The target is a Mur ligase C-terminal domain-containing protein from Pseudomonadota.

Target sequence: MTFVNDSKATNVDAAARSLALFPRVRWIVGGQLKDDGISALQSSLDPVVKAYAIGAQAMEVVRDLKGVEVEVCSDMATAVRSAAKESEPGDTVLLAPAAASFDAYGSFEERGEDFVAEVRKATR

Starting nanobody, numbered sequentially rather than by an antibody scheme: QVQLQESGGGLVQAGGSLRLSCAASGSNSSLDIVGWYRQAPGKQRELVAVINPKGTDYADSVKGRFTISRDNAKNTVYLQMDSLRPEDTAVYYCNALNLDEESSVYWGQGTQVTVSS

Structure prediction before any mutation:
Amino acid sequence: MTFVNDSKATNVDAAARSLALFPRVRWIVGGQLKDDGISALQSSLDPVVKAYAIGAQAMEVVRDLKGVEVEVCSDMATAVRSAAKESEPGDTVLLAPAAASFDAYGSFEERGEDFVAEVRKATR
Amino acid sequence: QVQLQESGGGLVQAGGSLRLSCAASGSNSSLDIVGWYRQAPGKQRELVAVINPKGTDYADSVKGRFTISRDNAKNTVYLQMDSLRPEDTAVYYCNALNLDEESSVYWGQGTQVTVSS
């Protein structure tokens, strides 16, 4: 399995581009959503095996994504741990939040650093 | 349309316990995802505990101390909070979602929990 940090994907367009790069994605998504939510990503879900919703608006992620399994996770640690545990050969665990990070972090860089730290823990 | 009403908050000494309840009304269908958020003064709202269709999850800060559960016959979600600490002081919000075509995210009005040292 492969881990990809795209924490800079703070909007739906950036997340859609990131999702399109991989054939089988376990998608970590969420944070401070824009007012429109993320329903625009519905047409980008073909590679998504499962989504792992994080952040203050994780329930809104579930609301906005139809036809894909979404797990609401309490934090990045849970999302990474669950995605790593459930991964199959060829899966990519992708952080592409489609959201600002300020509900839980000072910057998208801090969010990305948290992802990397949790990946190191989950892969030991 | 579902309405959520929290109860069970209050003032408690550190080390004590409280049981929060969240009663759902206005719908006959089971809620698919239910959870508790909290917001402390000057802090952002954070997810505390959640029941997904396939299991439960807890924030690391409450693991081993808090237990989320539900009683589908009473359409009620509970949060048992043990070994309470002053940092658990917050307004606690019940939150729920149905996974149908008319689904919406539902929020309660909140219940205050205050933990004194």

All structures here were predicted, and each effect came from comparing computed interfaces rather than from measurement.

Round 1 tried V50Y in the binder's CDR2, where the valine rested against V72 on a target strand. Predicted affinity decreased sharply, and the starting design remained the parent. The complex could no longer be modelled reliably, so there were no new contacts to read. Tyrosine is much larger than valine, and its ring probably did not fit.

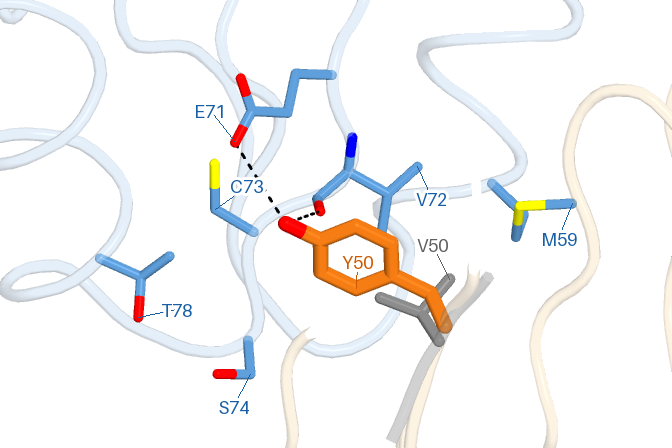
V50Y near target M59, V72 and S74, with the old side chain in gray, the new one in orange and target residues in blue. The close-ups each come from a single predicted structure, whose polar contacts are dashed; only those that persist from model to model count as bonds in the text.

Round 2 made the swap N52M, also in CDR2. The asparagine lay against target E71 and V72 and hydrogen-bonded to the V72 backbone. The swap was predicted to be harmless but brought no gain, and it was not kept. Methionine touched both residues without the hydrogen bond. Elsewhere, binder Q44 gained a bond to the target F102 backbone, while binder I33 lost touch with target V72 and binder D57 lost its bond to target T78. These gains and losses may have roughly cancelled.

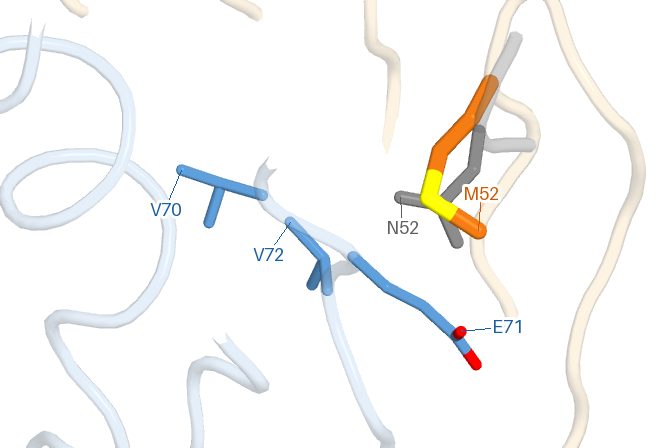
N52M beside target V70, E71 and V72.

In round 3, G35F replaced a CDR1 glycine that only grazed target M59. This was predicted to be very harmful and was discarded. No dependable binding arrangement emerged. The near-contact may have marked a spot where the two proteins were too close to admit a ring.

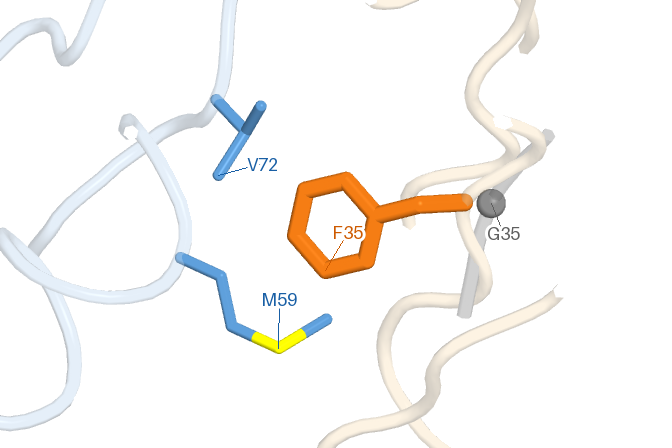
G35F with target M59 and V72.

Round 4 returned to the asparagine beside target E71 and V72 with N52F. Predicted affinity fell steeply, so the parent stood. The binder's placement became too uncertain to interpret. Losing the hydrogen bond seems an insufficient explanation, since methionine had lost it harmlessly, and the rigid bulk of phenylalanine is the likelier cause.

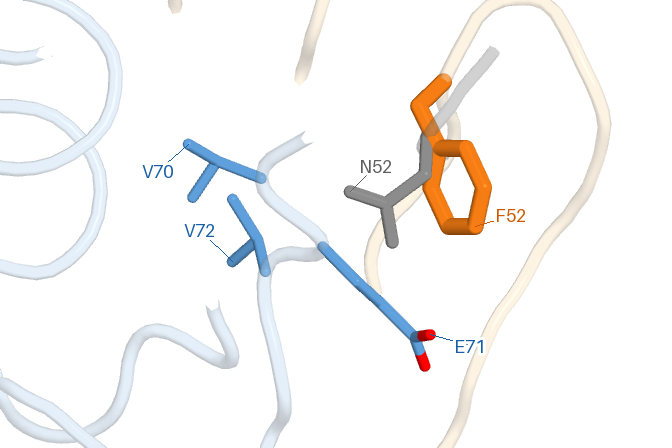
N52F next to target V70, E71 and V72.

Round 5 moved to CDR3 with S103P, where the serine hydrogen-bonded to K66 in a target loop. Predicted affinity increased, and this design became the parent. Proline gave up that bond and settled against R63 on a target helix. Its ring may have suited the nonpolar stem of the arginine, and it may also have stiffened CDR3. An exposed hydrogen bond competes with water and can be cheap to lose.

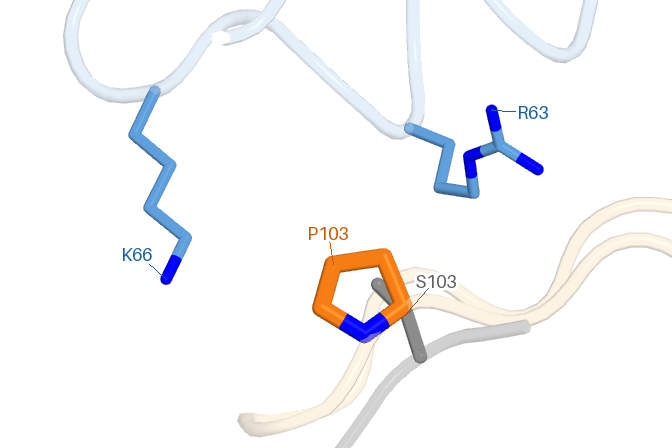
S103P with target R63 and K66.

Round 6 tested G35S at the glycine that skimmed target M59. The prediction was a large loss of affinity, and the swap was dropped. As with phenylalanine, the model found no trustworthy complex. That even serine failed suggests the site had no room for a side chain, or that the binder's own structure depended on glycine there.

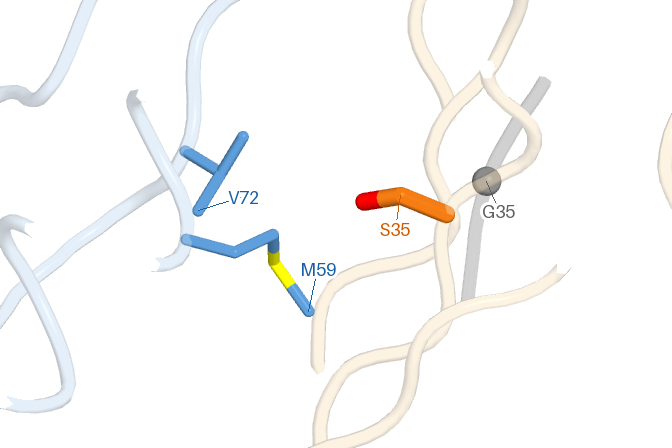
G35S near target M59 and V72.

In round 7, V105L changed a CDR3 valine that sat against M59, E60 and R63 of the target helix. Predicted affinity was essentially unchanged, and valine stayed. Leucine met the same residues. Other contacts shifted: binder R45 gained a salt bridge with target E60, for example, while binder D60 lost one with target R81. The helix surface appeared to accept either aliphatic side chain.

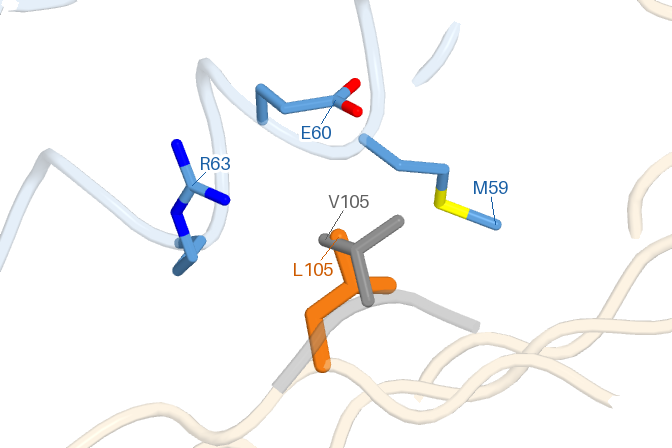
V105L against target M59, E60 and R63.

Round 8 tried P103R, replacing the proline that leaned on target R63. The change was predicted to be neutral and was not carried forward. Arginine lay along target R63 and K66 and hydrogen-bonded to the backbone of target V62 and L65. Those additions may have been offset by greater flexibility and by placing a positive charge near basic residues. Both proline and arginine reached target R63, which may be what serine had lacked.

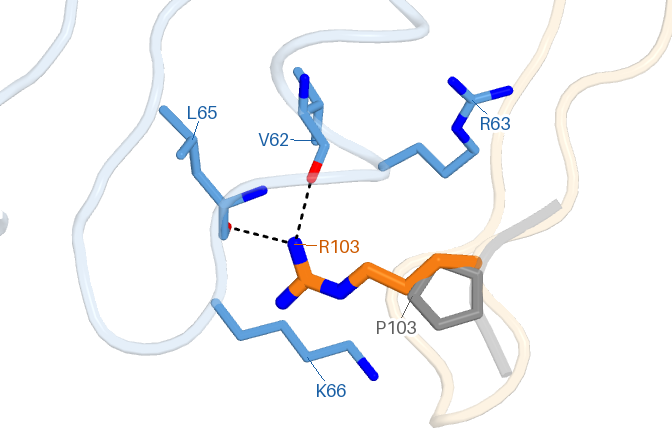
P103R with target V62, R63, L65 and K66.

Round 9 introduced N52Y. In the current parent, the asparagine touched target V72 and bonded to its backbone. The swap was predicted to be harmful and was set aside. Tyrosine kept both interactions, but binder I33 lost contact with target V62 and V72, and binder K54 lost a salt bridge to target E69. The ring probably displaced its neighbors, so preserving local contacts did not preserve the wider interface.

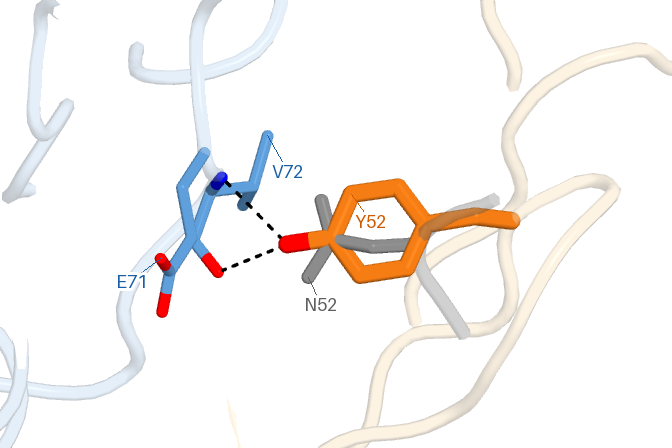
N52Y beside target E71 and V72.

Round 10 made V50L at the valine resting on target V72. Predicted affinity decreased, leaving the parent in place. Leucine still reached target V72, but binder I33 came away from target V62 and V72, and binder N52 lost its bond to the target backbone. Together with the tyrosine result, this suggested a space fitted to valine, where even a modest enlargement pried the surfaces apart.

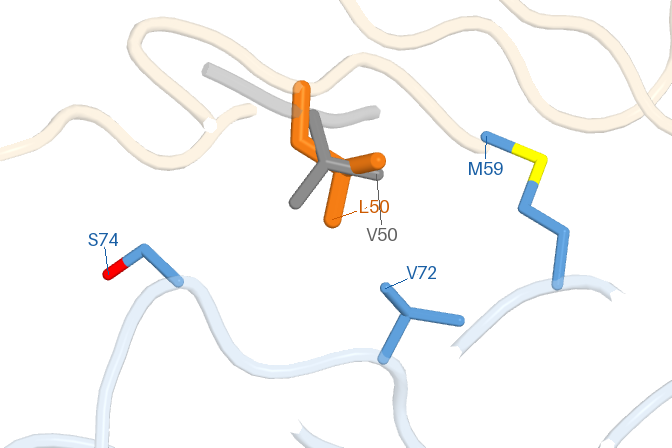
V50L among target M59, V72 and S74.

In round 11, N52T replaced the asparagine bonded to the target V72 backbone. It lowered predicted affinity and was not retained. Threonine made no consistent contact with the target. Binder I33 and V50 both lost target V72, and I33 also lost target V62. Although polar, threonine branches close to the backbone and probably could not reach the strand.

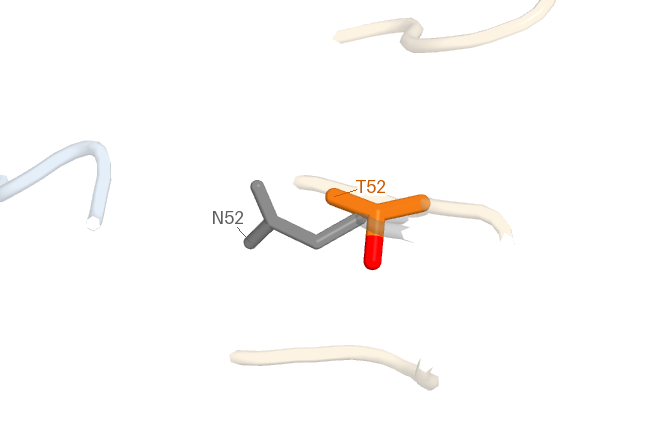
N52T, with the old binder laid onto the new pose and no target residue close enough to draw.

Round 12 tried D57Y in CDR2. The aspartate hydrogen-bonded to both the backbone and side chain of target S74 and lay against target T78. This swap was predicted to be severely harmful, and the parent was kept. The resulting complex was too uncertain to assign contacts. A large aromatic side chain probably could not reproduce the close polar fit around that target loop.

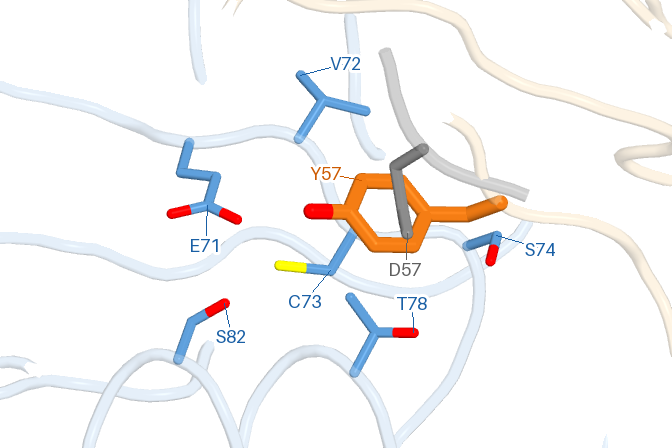
D57Y with target V72, C73, S74 and T78.

Round 13 tested N52Q, again at the asparagine that touched and bonded to target V72. It was predicted to be helpful and joined S103P in the new parent. Glutamine kept both interactions. Binder K54 gained contact with target E71, while binder A59 lost a backbone bond to target S74. Glutamine may have combined the flexible reach of methionine with the amide of asparagine, while avoiding the bulk of a ring and the short reach of threonine.

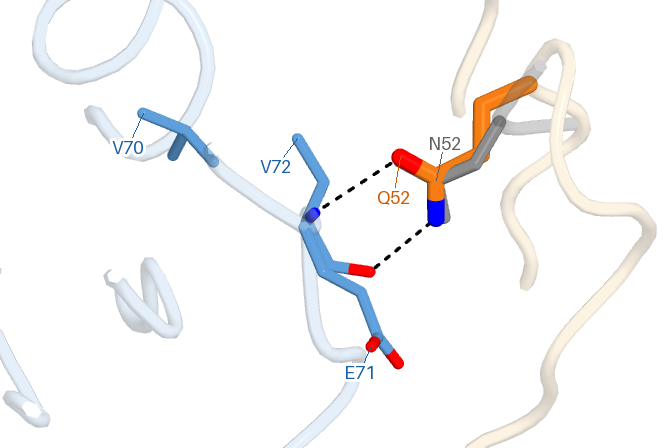
N52Q beside target V70, E71 and V72.

In round 14, P53K changed a CDR2 proline that had no lasting contact with the target. Predicted affinity held level, and the swap was not adopted. Lysine did not engage the target either, so this position probably contributed little directly.

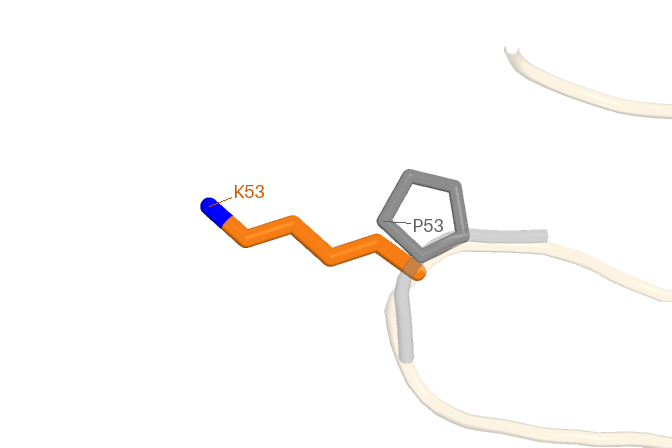
P53K, with no target residue near enough to be drawn.

Round 15 made Y58K, where the tyrosine only brushed target S74 and T78. The swap was predicted to be harmless, without improving on the parent, so tyrosine remained. Lysine made the same faint contacts. Such different residues performing alike suggested that the side chain mattered little here.

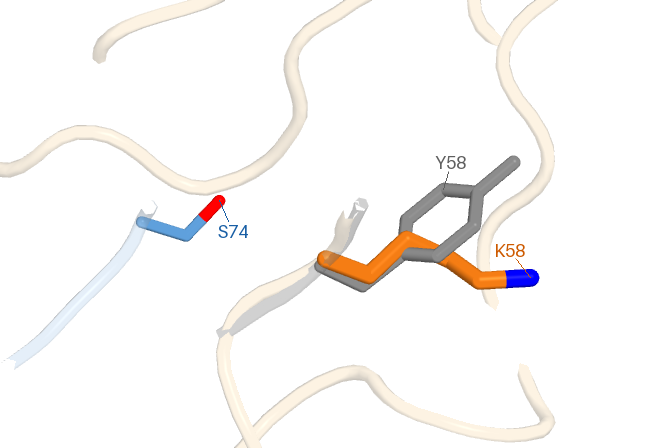
Y58K near target S74.

Round 16 tried D57N. In this parent, the aspartate bonded to the target S74 backbone and both touched and bonded to target T78. Predicted affinity rose, and the swap was kept. The asparagine hydrogen-bonded to the backbone of target V72 and S74 and to the S74 side chain, and its own backbone also bonded to S74. It still touched target T78, though without the hydrogen bond. Nearby, binder K54 gained a salt bridge with target E86, binder Y58 a backbone bond to target T78, and binder A59 a contact with target D75. Unlike aspartate, asparagine can donate hydrogen bonds to backbone carbonyls, and unlike tyrosine it keeps the compact shape, which likely explained the gain.

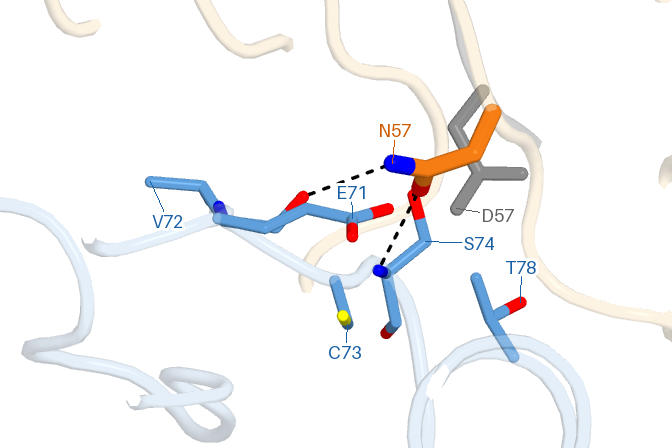
D57N with target V72, C73, S74 and T78.

The best design overall carried N52Q/D57N/S103P. Its predicted affinity was far higher than that of the start, and its interface was modelled with confidence.

Final sequence: QVQLQESGGGLVQAGGSLRLSCAASGSNSSLDIVGWYRQAPGKQRELVAVIQPKGTNYADSVKGRFTISRDNAKNTVYLQMDSLRPEDTAVYYCNALNLDEEPSVYWGQGTQVTVSS

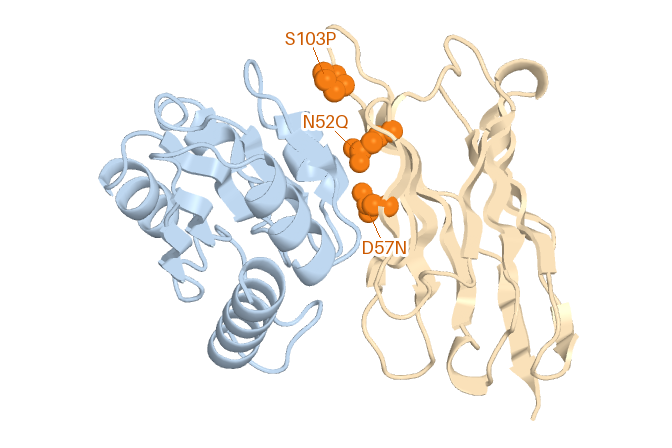
The whole final complex, with the target in pale blue, the binder in pale orange and the side chains that differ from the start as orange spheres.

For this target, the predictions favor a close nonpolar fit over target M59, V62 and V72, bordered by hydrogen bonds to the stretch from V72 to T78. Binder I33, V50 and L97 supplied that fit, although only V50 among them was varied. Neutral amides were favored for the hydrogen bonds: a longer, flexible glutamine at binder position 52 and a compact asparagine at 57. Against target R63, the predictions favor proline or arginine at binder position 103 and accept valine or leucine at 105. Binder positions 53 and 58 tolerated lysine without benefit. The predictions argue against adding a side chain at binder G35, enlarging V50, putting threonine at 52, or placing an aromatic ring at 52 or 57.